Edits to a helical minibinder against a PadR-like transcriptional regulator

The target is a PadR-like family transcriptional regulator from Eubacteriales, and the sequence used may be a single domain of it. The site is a mostly helical surface bordered by loops.

Target sequence: MKGSFFCVDNYIGLRYNNITDSDISDGDLAVEVFILPESSERGALTEAVFYILLSLYTPMHGYGIMQNVSRLSGGRVNLGAGTLYGALNTLLEKSWIHALQTDKDSRKKEYVITPLGQTAAQAEMERLKELLENARQIIGGQLQ

The starting design is a three-helix minibinder of 64 residues: SSVEEKIRAFFAEAARERGLDFEELVERFLRRRREAGADDDESDEELGNEAFDVFAERAEERNQ

Predicted structure:
């Protein structure tokens, strides 16, 4: 699974764009393909990752995140502990969340979103708004 | 006990996801509670948080 949104290899958002091979096509406006490579910061987040980030606008422990994501998604996204663990590690590596250091005898390890993670969540929100608006116009027939 | 039943249910699923030893997770959880002096009056949320921590610690060790 691509545990990375913006995908670590977002420098390689190219993989999504490579479906066109447009860089090598004479009739292809490689512009659209090149735009996609820059999309490393605009890569889509999975619904699970998005809800994890949203949950962490307040400090929250892993079990609480599991419960919160299920609730926010209306029961559609039910993270297992292993899946959440992997996602949290990825988000930590990207510095989108921070682990709150508790004392030496702490039994409460919490996570919280960072300013960088907030920027990522906001970008995803804007992406979804654009998708929704475009879909409404086409499906609703406004572009007839 | 009720605590043990809840924790076993949590670890059974988590161990399966990561191929971890179920009984080891349970033993680590119980040992950790004994060392901390915990008793049986913790809420379900507190127990779940601790169980997740035990799982995550073991999963981290395996990645090492």
């Amino acid at each position: 699974m691509k545990g990375s949104f913006f995908c670590v290899d977002n420098y390689i958002g190219l993989r999504y764009n490579n479906i066109t091979d447009s860089d090598i096509s004479d009739g292809d406006l490689a512009v659209e393909v090149f735009i996609l490579p820059e999309s490393s910061e605009r890569g889509a987040l999975t619904e699970a990752v998005f809800y994890i980030l949203l949950s962490l606008y307040t400090p929250m422990h892993g079990y609480g995140i599991m419960q919160n994501v299920s609730r926010l998604s209306g029961g559609r996204v039910n993270l297992g502990a292993g899946t959440l663990y992997g996602a949290l590690n990825t988000l930590l590596e990207k510095s989108w969340i921070h682990a709150l250091q508790t004392d030496k005898d702490s039994r409460k390890k919490e996570y919280v979103i960072t300013p960088l993670g907030q920027t990522a969540a906001q970008a995803e929100m804007e992406r979804l708004k654009e998708l929704l608006e475009n879909a409404r116009q086409i499906i609703g027939g406004q572009l007839q | 006990s009720s605590v043990e039943e809840k924790i076993r249910a949590f670890f059974a699923e988590a161990a399966r996801e990561r191929g971890l030893d179920f009984e080891e997770l349970v033993e680590r959880f119980l040992r950790r509670r004994r060392e901390a002096g915990a008793d049986d009056d913790e809420s379900d949320e507190e127990l779940g948080n601790e169980a997740f921590d035990v799982f995550a610690e073991r999963a981290e060790e395996r990645n090492q």

All structures and outcomes here are computed predictions and may not match real binding.

At the start, binder F52 on helix 3 lies against target H61, G62, M66, A81, L84 and L88, while binder F55, A56, A59 and E60 gather around target Y85. Helix 1 covers target A81 and G82. Each variant is made from, and compared with, the best design so far, called the working design.

The predicted affinity of the A59S+E60S variant comes out about even with the starting design, which stays in place. S59 rests on target Y85 as the alanine does. S60 keeps the backbone hydrogen bond to Y85 but loses the glutamate's other hydrogen bond to it, which appears dispensable here.

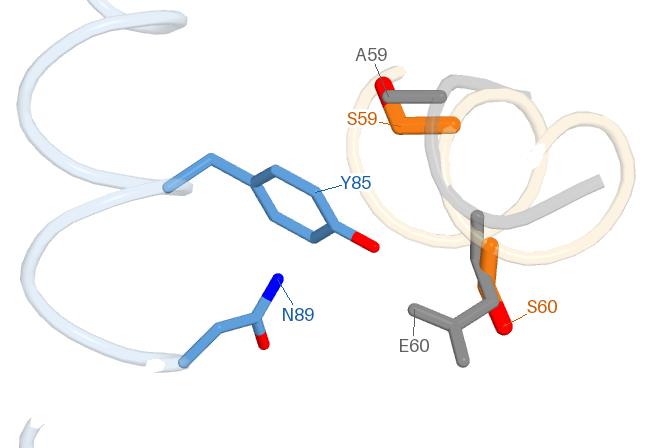
E60S and A59S beside target Y85 and N89, with old side chains in gray, new ones in orange and target residues in blue. Here and below, any dashes link polar atoms that lie close in one sampled model; the discussion ignores those that don't recur across predictions.

With A36V, modelled binding is essentially unaffected, and the edit is not kept. Alanine and valine at this helix 2 position both only graze target R107, so the added bulk seems to find little use.

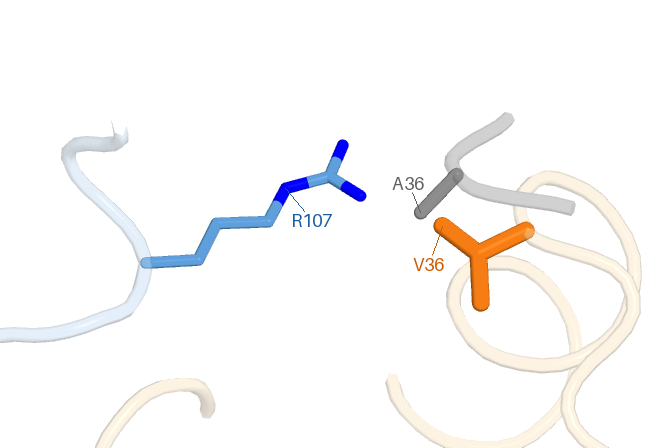
A36V near target R107.

The N49G variant is expected to bind less strongly than the working design and is dropped. N49 on helix 3 lies against target H61, whereas the variant cannot be placed reliably on the target. Glycine removes the contacting side chain and may also loosen the helix.

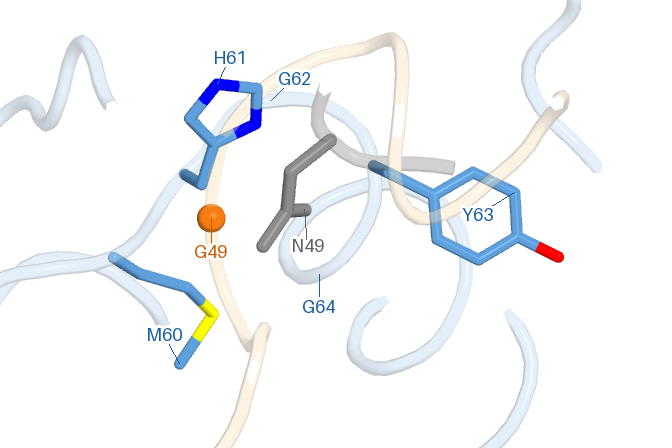
N49G, overlaid on the earlier pose, with target H61, G62, Y63 and G64.

For A36G+F52M, the prediction is a setback, with no dependable bound arrangement, and neither edit is kept. A flexible methionine may fill the largely hydrophobic patch around target A81, L84 and L88 less well than the F52 ring, although the glycine in helix 2 could also contribute.

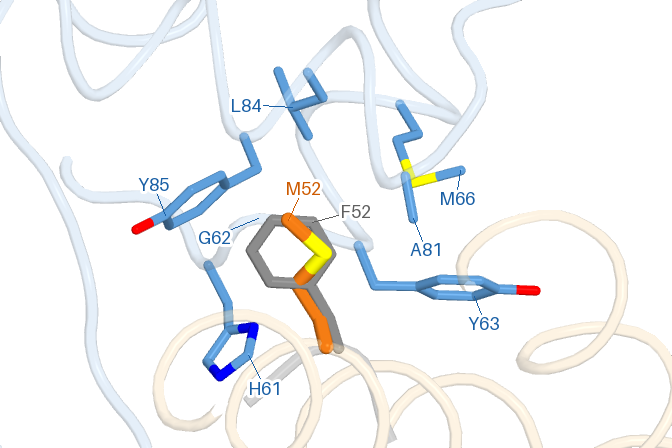
F52M among target H61, G62, M66, A81 and L84.

The computed outcome of E50Q+A59G for engagement of the target is a loss, and the pair is discarded. The variant's placement is uncertain. Glutamine lacks the charge behind the E50 salt bridge to target R107, and glycine lacks the methyl group that A59 offers target Y85. Either could be responsible.

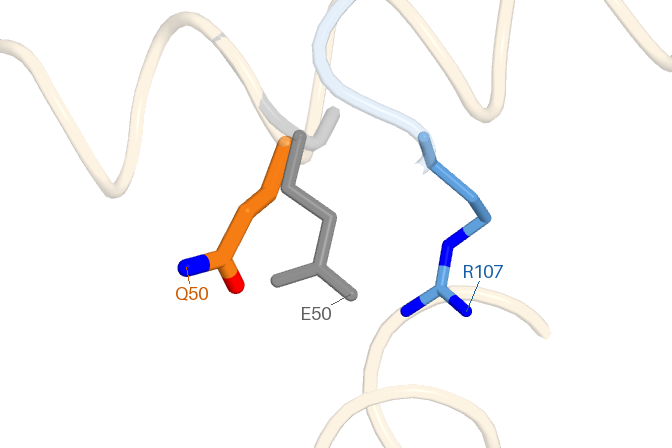
E50Q beside target R107.

The predicted affinity of the F52K variant comes out far behind, so F52 stays. No convincing complex emerges. Together with the methionine variant, this suggests that the patch at target A81, L84 and L88 suits a large nonpolar ring and makes burying a charge costly.

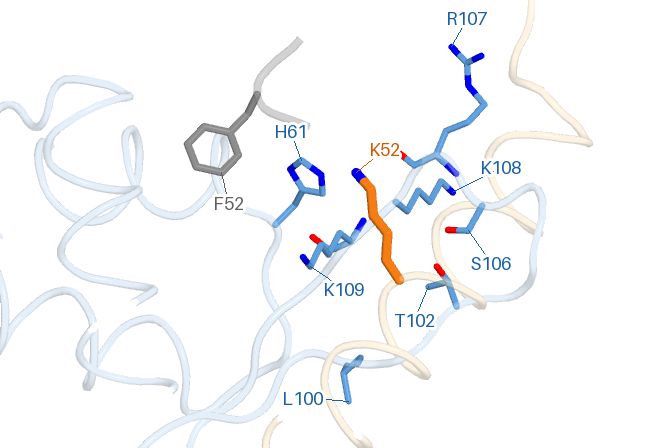
F52K, overlaid on the earlier pose, with target H61 and S106 to K109.

With E17L+D53E+E60M, modelled binding suffers, and the edits are set aside. All three original residues make hydrogen bonds: E17 to the backbone of target A81 and G82, D53 to target H61, and E60 to target Y85. Losing polar contacts may matter, but the variant's pose is unresolved and no single edit can be blamed.

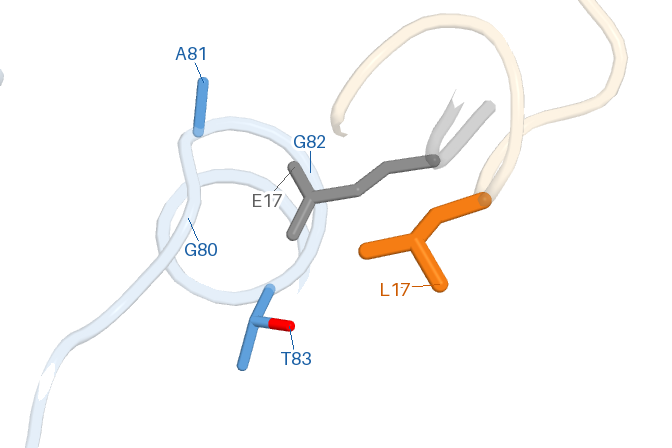
E17L beside target G80, A81, G82 and T83.

The A14P variant is expected to bind more strongly and becomes the working design. A14 on helix 1 only brushes target A81, while proline sits against it. The closer nonpolar fit apparently outweighs both proline's usual cost in a helix and the loss of the hydrogen bond from binder E17 to the target G82 backbone.

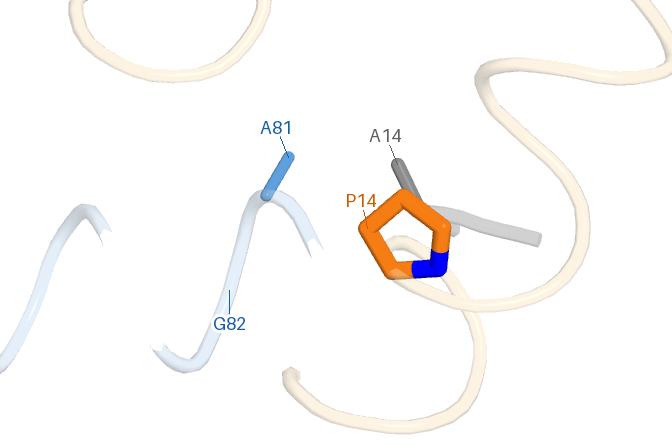
A14P beside target A81 and G82.

For R18Y, the prediction is an improvement, and the edit is carried forward. Both residues at this helix 1 position touch target G82 and hydrogen bond to its backbone. Tyrosine also meets target Y85, which arginine no longer does in the P14 design. This aromatic contact plausibly offsets two losses, the contact of binder F10 with target M66 and a hydrogen bond from binder N63 to target Y85.

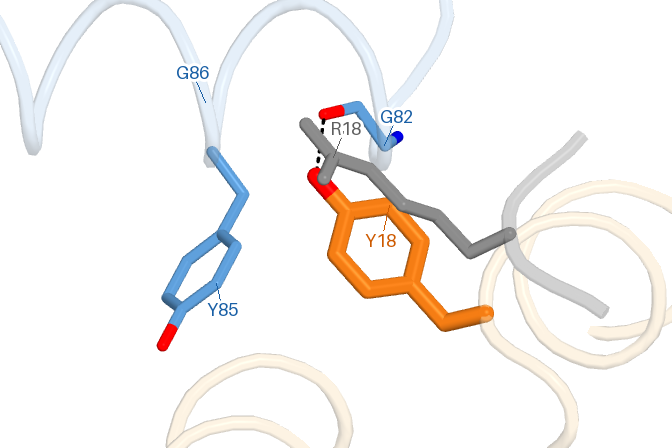
R18Y with target G82, Y85 and G86.

The computed outcome of D53A+A56Y is little change, and the working design stands. Y56 keeps the contact with target Y85 and adds a hydrogen bond to target N89, while A53 settles against target K108, which D53 only skims. Elsewhere, contacts with target M66 and K108 appear, but binder F52 loses its contact with Y85 and binder E60 its backbone hydrogen bond to it. Gains and losses may cancel.

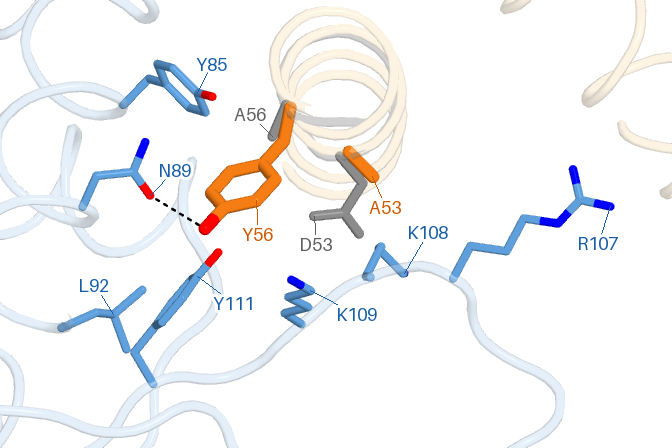
A56Y and D53A with target Y85, N89 and R107 to K109.

The predicted affinity of the Y18R+A59R variant falls far behind, and it is dropped. Restoring R18 gives up the tyrosine's contact with target Y85, while R59 still touches that ring. The loss exceeds the earlier gain from R18Y, which suggests that a long, charged residue at position 59 adds its own penalty.

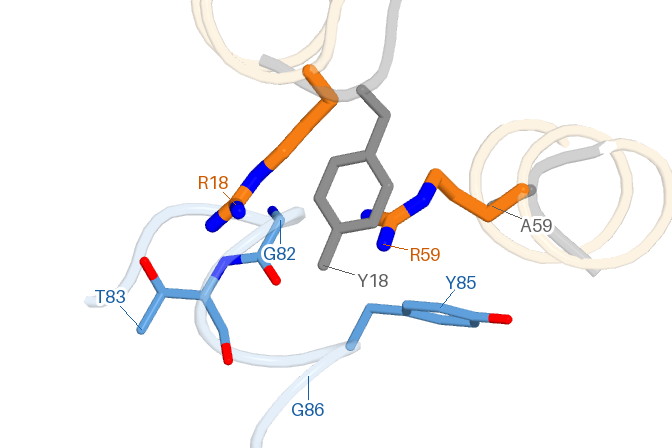
Y18R and A59R around target G82 and Y85.

With F22L+N63R, modelled binding improves, and both edits join the working design. Binder N63, at the end of helix 3, has only marginal contact with target Y85, whereas R63 reaches target E93 and forms a salt bridge. Position 22 on helix 2 has no lasting target contact with either residue. The new charge pair is the visible explanation, though an effect of L22 within the binder cannot be excluded.

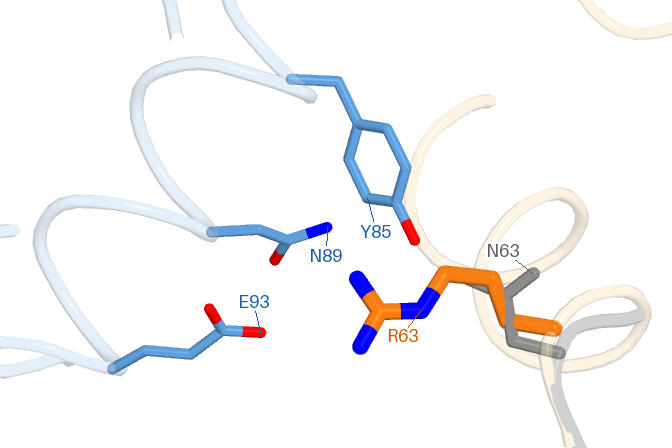
N63R with target Y85, N89 and E93, the old binder overlaid on the new pose.

The E13K+D53G variant is expected to bind much less strongly and is not kept. In the working design, D53 now lies against target K108 and K109 and hydrogen bonds to their backbone, while G53 merely grazes target R107. Position 13 stays off the interface, and binder F10 regains target M66. Since alanine at 53 is tolerated in an earlier variant, the cost may reflect these newer bonds, glycine's flexibility or the charge reversal at 13.

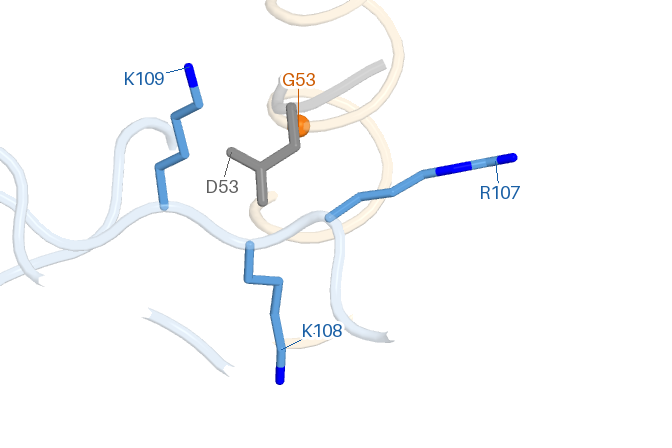
D53G beside target R107, K108 and K109.

For R32S+E50P+F55L, the prediction is a large setback with no trustworthy pose, and the edits are rejected. Binder R32 hydrogen bonds to the backbone of target R107, E50 pairs with its charge, and F55 covers target A81, G82 and Y85. All three contacts are put at risk, and proline may also distort helix 3.

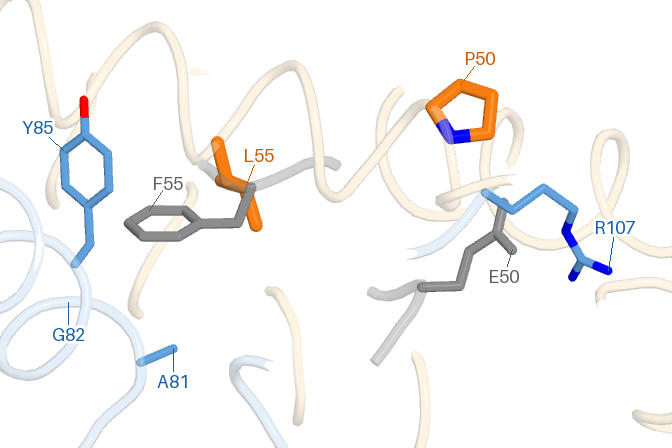
F55L and E50P, overlaid on the earlier pose, with target A81, G82, Y85 and R107.

The computed outcome of F10Y is a large loss, so F10 stays. Phenylalanine on helix 1 touches both target Y63 and A81, but tyrosine keeps only A81. The added hydroxyl probably fits poorly in this nonpolar contact and shifts the ring.

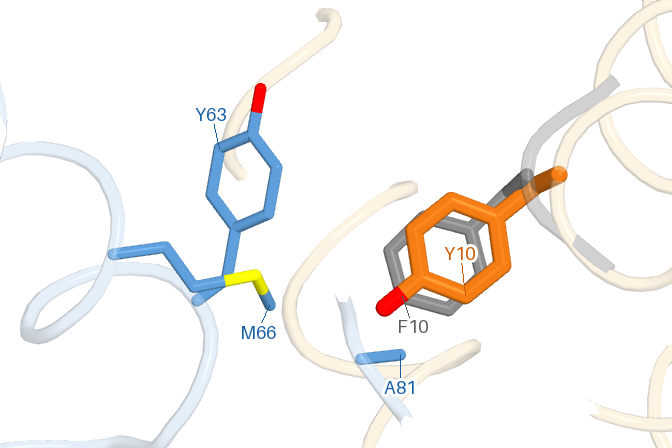
F10Y with target Y63, M66 and A81.

The predicted affinity of the E17L+N49L+F52V variant comes out far behind, with no settled placement, and it is discarded. E17 is by now peripheral, but N49 hydrogen bonds to the backbone of target Y63 and G64, which a leucine side chain cannot do. Valine is probably too small to replace F52 against target L84, Y85 and L88. These effects cannot be separated.

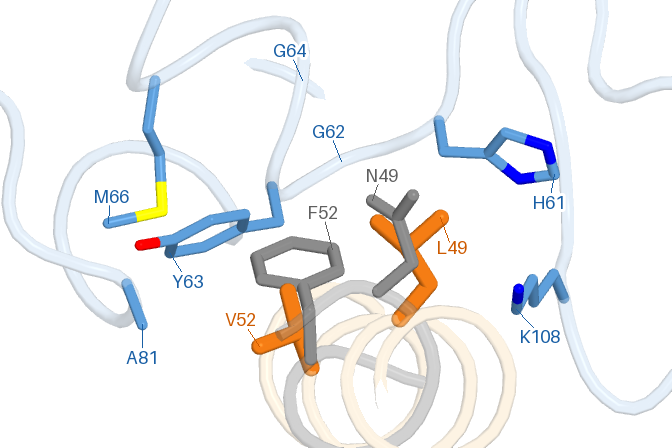
N49L and F52V, overlaid on the earlier pose, with target H61 to G64, M66 and A81.

With D44E+G48L+E60D, modelled binding improves, and all three helix 3 edits are carried forward. L48 lies against target Y63, which glycine hardly reaches. D60 keeps the hydrogen bonding to target Y85 and also packs against it, while position 44 loses its faint contact with target Y63. Closer packing on the two tyrosines is a likely cause, but no edit is tested alone.

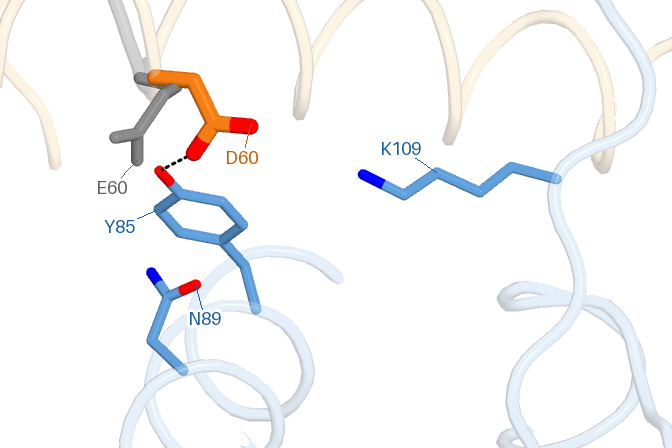
E60D with target Y85, N89 and K109.

The P14F+E50K variant is expected to bind far less strongly and is dropped. F14 touches target G82 as well as A81, and binder D53 gains a hydrogen bond to target H61. However, K50 loses the salt bridge to target R107 and only brushes H61. A positive charge near this basic loop is probably unfavorable, though replacing the proline may also hurt.

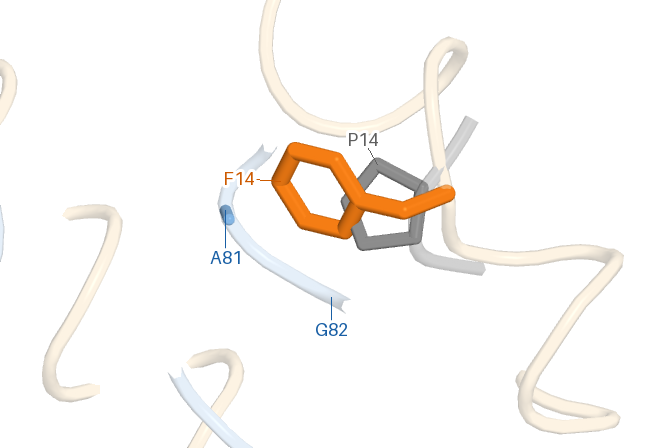
P14F beside target A81 and G82.

For A59Y, the prediction is a setback, and A59 stays. Y59 still touches target Y85, but binder Y18 and F55 lose their contacts with that residue and D60 loses its backbone hydrogen bond to it. The large ring appears to crowd out its neighbors, and a regained contact between binder F52 and target M66 does not compensate.

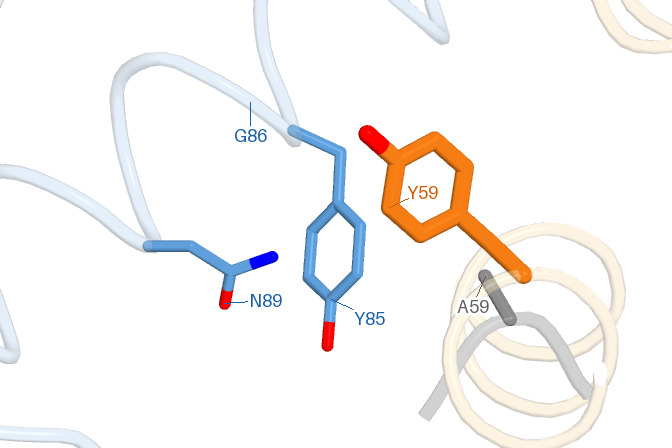
A59Y with target Y85, G86 and N89.

The best design overall carries A14P+R18Y+F22L+D44E+G48L+E60D+N63R. It is predicted to bind far better than the starting design, with a confidently modelled interface. Its sequence is: SSVEEKIRAFFAEPAREYGLDLEELVERFLRRRREAGADDDESEEELLNEAFDVFAERADERRQ

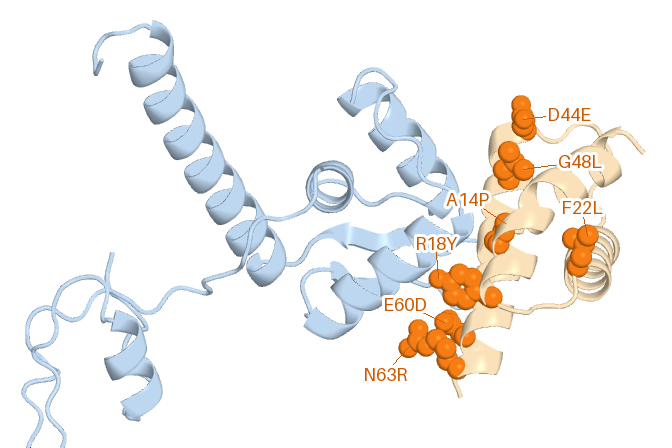
The final complex, with the target in pale blue, the binder in pale orange and side chains that differ from the start as orange spheres.

Against this target, the predictions favor a nonpolar core, with binder F52 on the patch around target A81, L84 and L88, binder F10 and L48 on target Y63, and binder P14 on target A81. They favor enclosing target Y85 with aromatic residues at binder positions 18 and 55, a small residue at 59 and a hydrogen bonding partner such as aspartate at 60.

At the rim, they favor binder N49 against the backbone of target Y63 and G64, acidic residues at binder 50 and 53 facing the target's R107 to K109 loop, and arginine at binder 63, which in the final complex hydrogen bonds to target N89 instead of pairing with E93. Support for positions 48, 50, 53, 55, 60 and 63 comes only from combined edits. The predictions disfavor lysine at 52, tyrosine at 10, glycine at 49 and bulk at 59, and, less certainly, smaller nonpolar residues at 52 or loss of the negative charge at 50.